# Fitting a minibinder to an IPExxxVDY family protein

How does a small protein hold a site that mixes exposed strand backbone, greasy side chains and charges? Each polar group it covers needs a partner to replace water, and each nonpolar patch needs a matching shape. Our target, an IPExxxVDY family protein from unclassified Bacteroidota, poses this problem to an 85-residue minibinder.

Target sequence: MGVFVLAYMKKVFLDIGFDYDFLLLGIVSQEKAHRLVWFINNQLSYHFAHDGELVMYEEEEPVAAYTKYAFKDEMNHLKFFIVENKDESSYLIPELRQVDFFMMIKGALDFLDVKTLITNMKPIEPIQLITEIDHQKLKSKQNLIF

Starting binder: MRVKIPLEDGGEVEVEVDLPPEDEEELKRAVREIYEKQGENGKKVLEEVEEELMKLYKAFFQGKISIKEFRENIKKLTKKILKSI

Backbone model:
Amino acid sequence: MGVFVLAYMKKVFLDIGFDYDFLLLGIVSQEKAHRLVWFINNQLSYHFAHDGELVMYEEEEPVAAYTKYAFKDEMNHLKFFIVENKDESSYLIPELRQVDFFMMIKGALDFLDVKTLITNMKPIEPIQLITEIDHQKLKSKQNLIF
Amino acid sequence: MRVKIPLEDGGEVEVEVDLPPEDEEELKRAVREIYEKQGENGKKVLEEVEEELMKLYKAFFQGKISIKEFRENIKKLTKKILKSI
Repeated sequence: MGVFVLAYMKKVFLDIGFDYDFLLLGIVSQEKAHRLVWFINNQLSYHFAHDGELVMYEEEEPVAAYTKYAFKDEMNHLKFFIVENKDESSYLIPELRQVDFFMMIKGALDFLDVKTLITNMKPIEPIQLITEIDHQKLKSKQNLIF
Repeated sequence: MRVKIPLEDGGEVEVEVDLPPEDEEELKRAVREIYEKQGENGKKVLEEVEEELMKLYKAFFQGKISIKEFRENIKKLTKKILKSI
């Protein structure tokens, strides 16, 4: 019964078609963003490319910018992002400052084998930890809407 | 392993953490050995280790220890299990 309720809730959020219907992974790595992305592309045969920055504003002034990479999996109707959590002294998600990068996955999540993805990422040399994050519980979750 | 991380304002965030393969393999091997050699007596040691592991995850995500210190303490936990055999 709990499994059906969880699946139902995901379906309802997908039907409203915006906010928080995505998967969030946290990555702990001491590598630079472009190097981490290179390792991920190489090991997973993915095609992340630089996709500008996620800019945060206060009163119409830019106060932080977080490097972003994107990769579209057209066959499975999925869109992947990698976003830095840290910009100088600011954090995209301050309650998780030990996480260096987020991987966000949007789209037809029913086609995503999350356990296999994590299993394939764990041995990537510069990755020291991977965590699946219940992003609905984050206080700063609105920063992940883009 | 699923971990609830207390926030300073009283809330919580929940994460599921996956260790690097080498750290995970070493810990799994030690756990398997204590079950094989001590059975029920090993359960008390493993319960204590699980509590320590949970504390390490919380300390790391709260910024109290570095990733290097975290991984060193995981190795210490693995050795602690093996010593209790």

All structures and outcomes here are computed predictions, untested by experiment.

At the start, the binder's second strand pairs with the target's backbone at I130, E132 and D134, while its second and third helices cover target V28, Q98, L129 and T131. Each trial makes swaps in the best binder so far, the working design, and is compared with it.

## Trial 1: E16->N and F70->R

Q: Is the variant with E16->N and F70->R predicted to be the better binder?

A: No, it is predicted to be far worse, and the model cannot place it reliably. Strand residue E16 pairs with target E132 despite their like charges, and F70, in the third helix, rests against target L129. Putting a charge against that leucine may be costly, but either swap could be responsible.

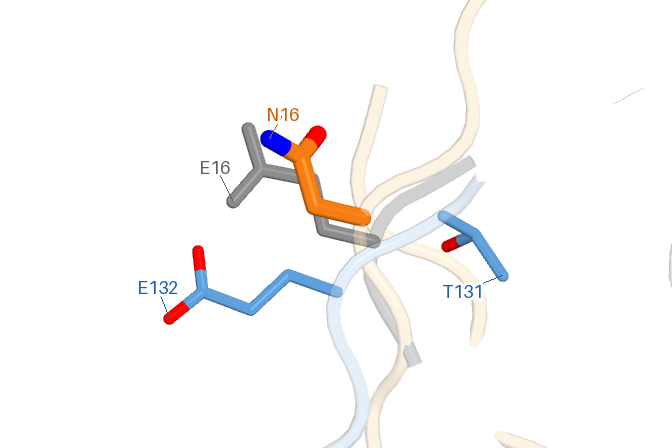
E16->N beside target T131 and E132, with the old side chain gray, the new one orange and target residues blue. Throughout, dashed lines are the polar contacts of just the one model drawn; the text follows the consensus of the predictions, so the two can differ.

## Trial 2: F61->L

Q: Would F61->L hurt how this binder sticks to the target?

A: Yes, it is predicted to hurt badly, leaving no dependable bound arrangement. F61, in the second helix, lies against target T131. Leucine is also hydrophobic, so the ring's size or flat shape probably matters.

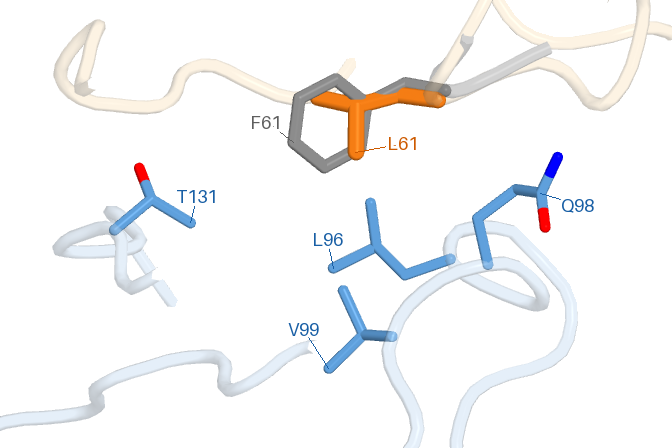
F61->L with target L96, Q98, V99 and T131.

## Trial 3: I67->K

Q: Does predicted binding rise after I67->K?

A: No, it falls steeply, and the binder's placement becomes uncertain. From the third helix, I67 touches target V28, Q128 and L129, a largely nonpolar patch that probably cannot compensate a buried charge.

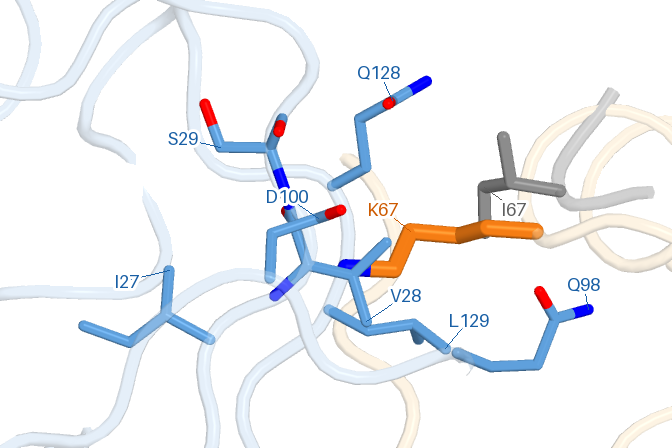
I67->K, laid onto the earlier design's pose, with target V28, Q128, L129 and their neighbors.

## Trial 4: E14->A and R71->I

Q: Do E14->A and R71->I make a better predicted binder?

A: No, a worse one. A14 keeps the strand's backbone bond to target D134 and removes a like-charge pairing. In the third helix, I71 loses arginine's faint touch on target Q128, and binder P20 also leaves that residue. Those losses may outweigh the charge relief, though neither swap is isolated.

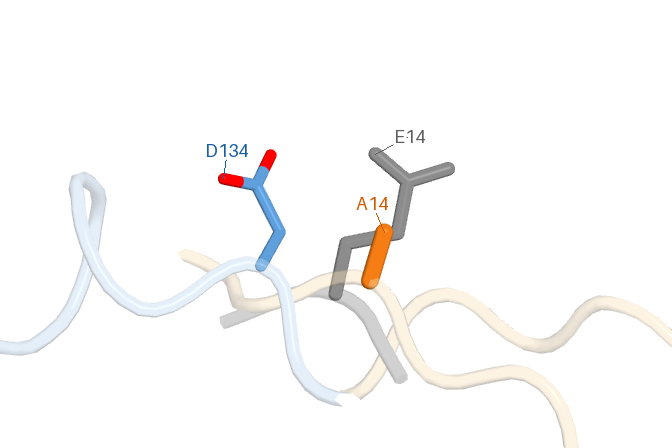
E14->A beside target D134.

## Trial 5: D18->H

Q: Would D18->H weaken the binder's hold?

A: No, it should help greatly. Strand residue D18 forms a salt bridge with target K122. Histidine gives that up but keeps the contacts with target I118 and K122 and the backbone bond to I130. It also lies against target I130 and E132 and hydrogen-bonds to E132. A ring that can both cover and bond seems to suit this mixed surface. H18 enters the working design.

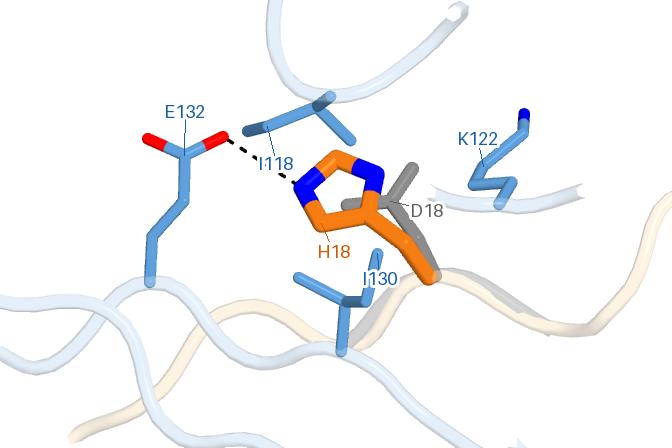
D18->H among target I118, K122, I130 and E132.

## Trial 6: E14->Y

Q: Does computed binding rise after E14->Y?

A: No, it stays about level, so E14 remains. Tyrosine keeps the backbone bond to target D134 and leans on target K137. Glutamate now has a salt bridge to that lysine but sits near the like charge of D134, so the trade may be even.

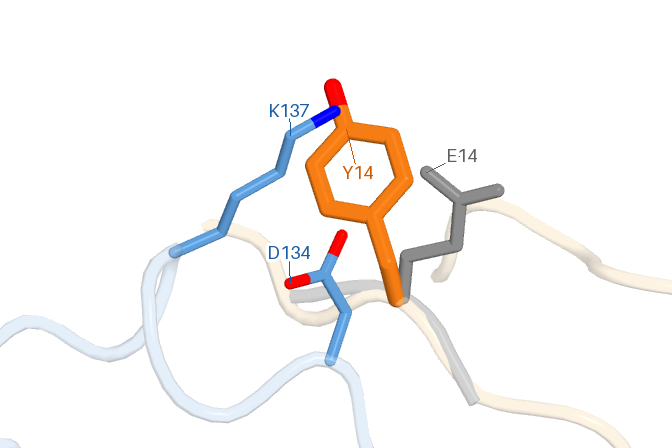
E14->Y with target D134 and K137.

## Trial 7: V15->M and F70->L

Q: Is the variant with V15->M and F70->L predicted to bind better?

A: Yes, and both swaps are kept. On the strand, V15 touches target I133, whereas M15 reaches T131. L70 only grazes target L129, which F70 covered, but binder I67 regains that contact and E16 settles against target E132. Flexible methionine may ease the fit, although the credit cannot be divided.

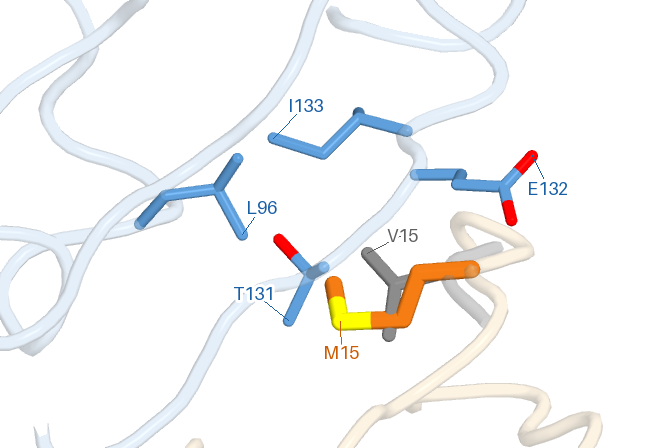
V15->M with target L96, T131, E132 and I133.

## Trial 8: M15->V and H18->D

Q: Would M15->V and H18->D hurt binding?

A: Yes, they are predicted to hurt. V15 returns from target T131 to I133, and D18 recovers its salt bridge to target K122 while losing the hydrogen bond to E132. L70 alone evidently cannot sustain the gains.

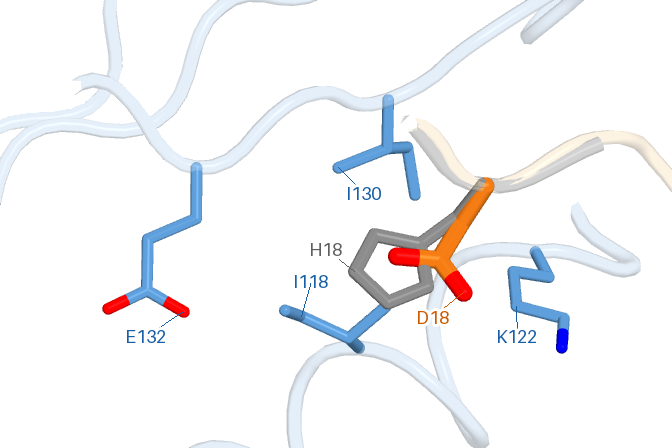
H18->D among target I118, K122, I130 and E132.

## Trial 9: M15->F and V17->W

Q: Does modelled binding rise after M15->F and V17->W?

A: No, it falls sharply. F15 adds target L96 and I133 to methionine's T131 contact, and W17, like valine, touches target L129. However, binder E14 loses its backbone bond to target D134, F61 leaves target T131, and I65 loses its bond to target Q98. The bulky pair may wedge the strand and helices out of position.

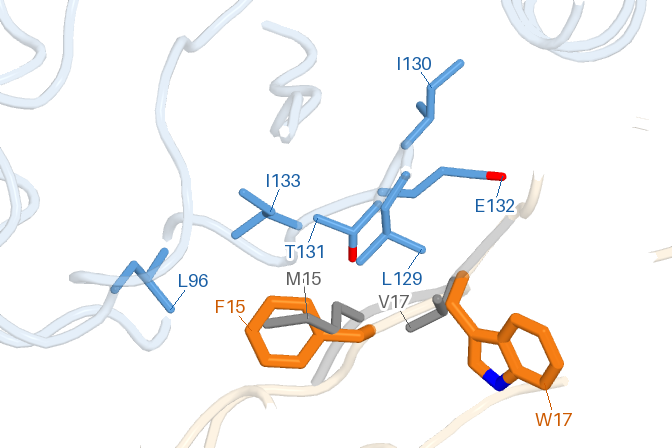
M15->F and V17->W with target L96 and L129 through I133.

## Trial 10: G63->M and R71->N

Q: Are G63->M and R71->N predicted to improve the binder?

A: No, the prediction is worse. Loop residue G63 only brushes target Q98, while methionine lies against both R97 and Q98. N71, like arginine, skims target Q128, and binder I67 loses target L129. The loop may need glycine's backbone freedom, but the contacts do not settle the cause.

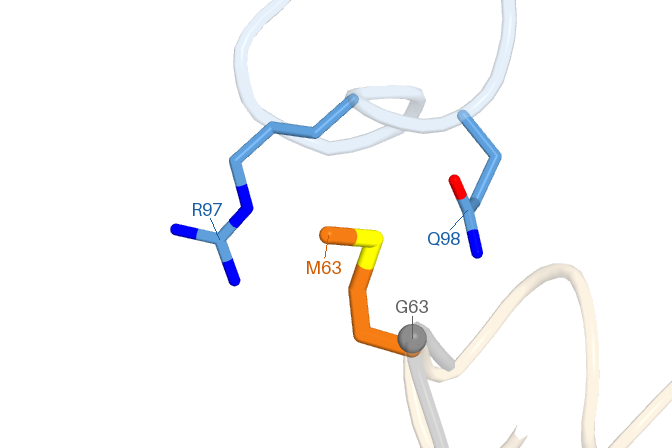
G63->M beside target R97 and Q98.

## Trial 11: E50->D

Q: Would E50->D loosen the binder's grip?

A: No, it likely has no real effect, and E50 stays. This second-helix position makes no lasting target contact with either residue, and the charge is unchanged.

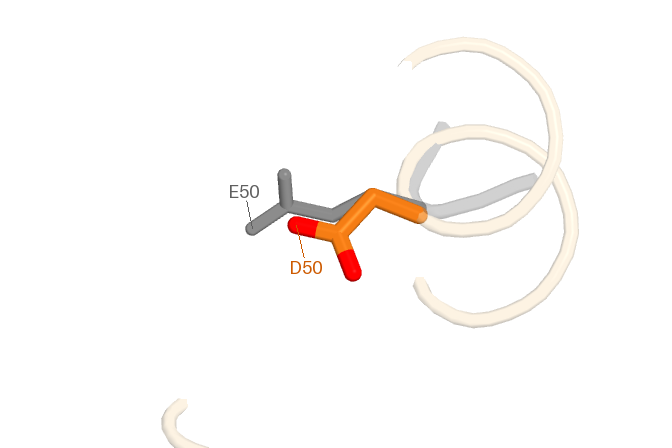
E50->D, with no target residue close enough to draw.

## Trial 12: D9->W and E16->V

Q: Does predicted binding rise after D9->W and E16->V?

A: No, it stays roughly flat, and neither is kept. In a loop, W9 trades aspartate's salt bridge to target K139 for contact with K139 and E95. V16 retains the pairing with target E132 and adds a backbone hydrogen bond to T131. Both positions may be tolerant, or the effects may cancel.

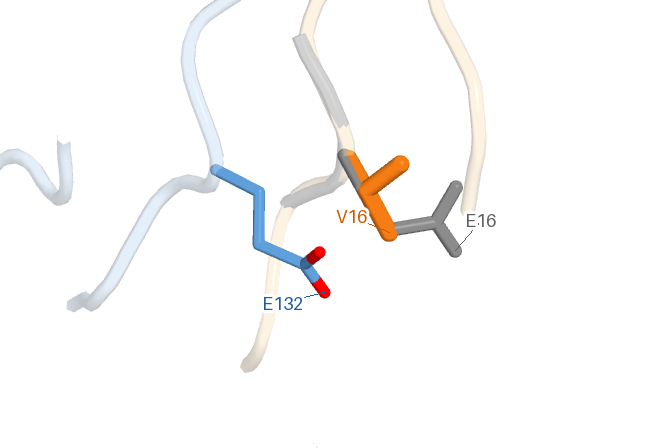
E16->V beside target E132.

## Trial 13: Y57->A and I67->D

Q: Is the variant with Y57->A and I67->D the better predicted binder?

A: No, it is far worse. In the second helix, A57 loses tyrosine's slight touch on target L129. D67 keeps only target V28, giving up Q128 and L129, and binder V17 also leaves L129. Alanine may contribute, but as with lysine, charge at 67 appears ill-suited to this patch.

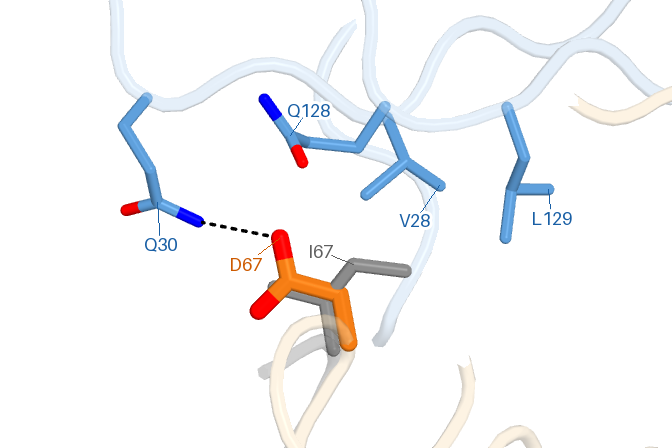
I67->D with target V28, Q30, Q128 and L129.

## Trial 14: P21->K and G42->A

Q: Would P21->K and G42->A hurt how the binder sticks?

A: No, they should help, and both join the working design. In the first helix, K21 keeps proline's contacts with target K122 and P123 and adds a backbone hydrogen bond to K122, plausibly through the amide hydrogen that proline lacks. Position 42 makes no stable target contact before or after, but alanine may steady the second helix. Binder F60 and F61 gain target L129 as I67 loses it. Either swap could supply the benefit.

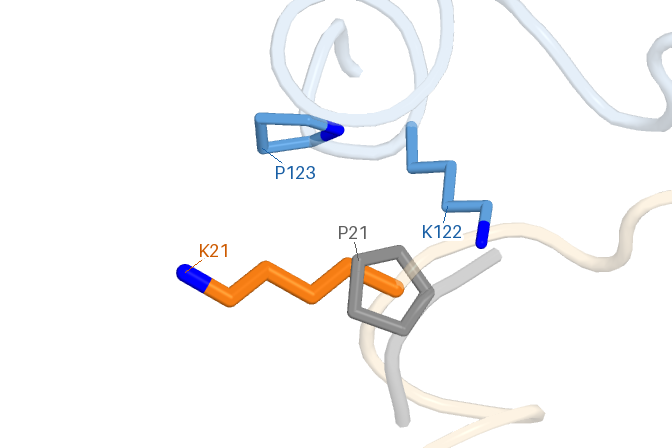
P21->K with target K122 and P123.

## Trial 15: E16->R and F60->S

Q: Does computed binding rise after E16->R and F60->S?

A: No, it drops far. R16 keeps the strand pairing and adds a salt bridge to target E132. But F60, in the second helix, covers target V28, Q98 and L129 and hydrogen-bonds to Q98, while serine scarcely reaches Q98. Binder I65 loses its bond there too. Removing the ring is the likelier cause.

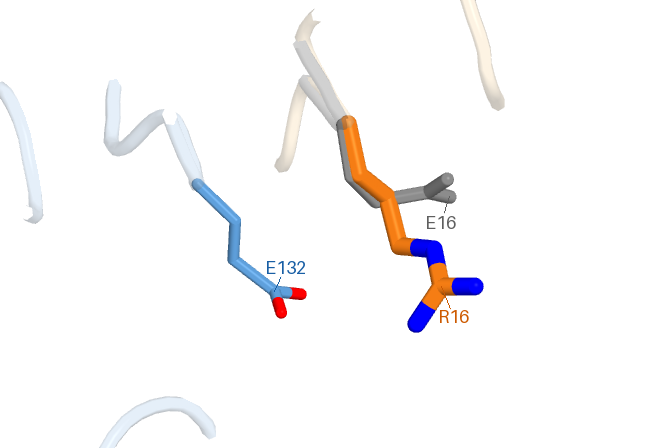
E16->R beside target E132.

## Trial 16: M15->Y and I65->V

Q: Is the variant with M15->Y and I65->V predicted to bind better?

A: No, it is predicted worse. Y15 extends from target T131 to L96 and I133, and loop residue V65 preserves the backbone bond to target Q98. Yet binder V17 loses target T131, and F61 loses target L129. As with phenylalanine, a ring at 15 may crowd its neighbors, though neither ring is tested alone.

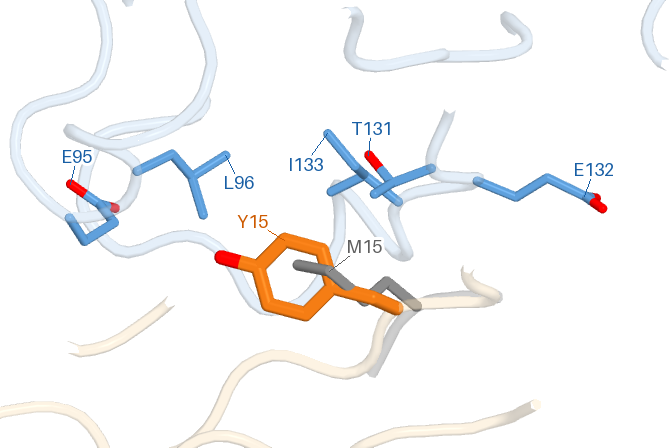
M15->Y with target E95, L96, T131, E132 and I133.

## What this target wants

The best design comes from trial 14 and carries V15->M, D18->H, P21->K, G42->A and F70->L. It is predicted to bind far better than the start, with a confidently modelled interface.

Final binder: MRVKIPLEDGGEVEMEVHLPKEDEEELKRAVREIYEKQGENAKKVLEEVEEELMKLYKAFFQGKISIKELRENIKKLTKKILKSI

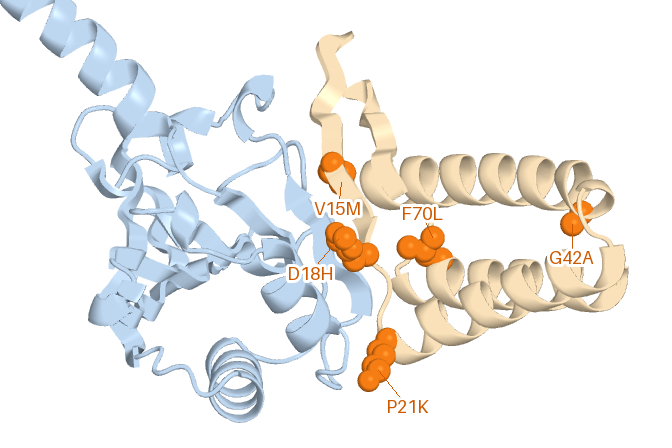
The final complex, with the target pale blue, the binder pale orange and the changed side chains as orange spheres.

The predictions favor a binder strand whose positions 14, 16 and 18 pair with the backbone of target D134, E132 and I130. Histidine at 18 is the clearest single gain, while the side chain at 14, and perhaps 16, has more latitude. Less certainly, they favor methionine at 15, compact valine at 17, and a residue at 21 that can offer a backbone hydrogen bond to target K122.

Over target V28, Q98, L129 and T131, they favor phenylalanine at binder positions 60 and 61 and nonpolar side chains at 67 and 70. They argue against shrinking those rings, placing charge at 67, or crowding 15 and 17 with aromatics. An added contact or salt bridge seems worthwhile only if the strand pairing and this hydrophobic cluster survive.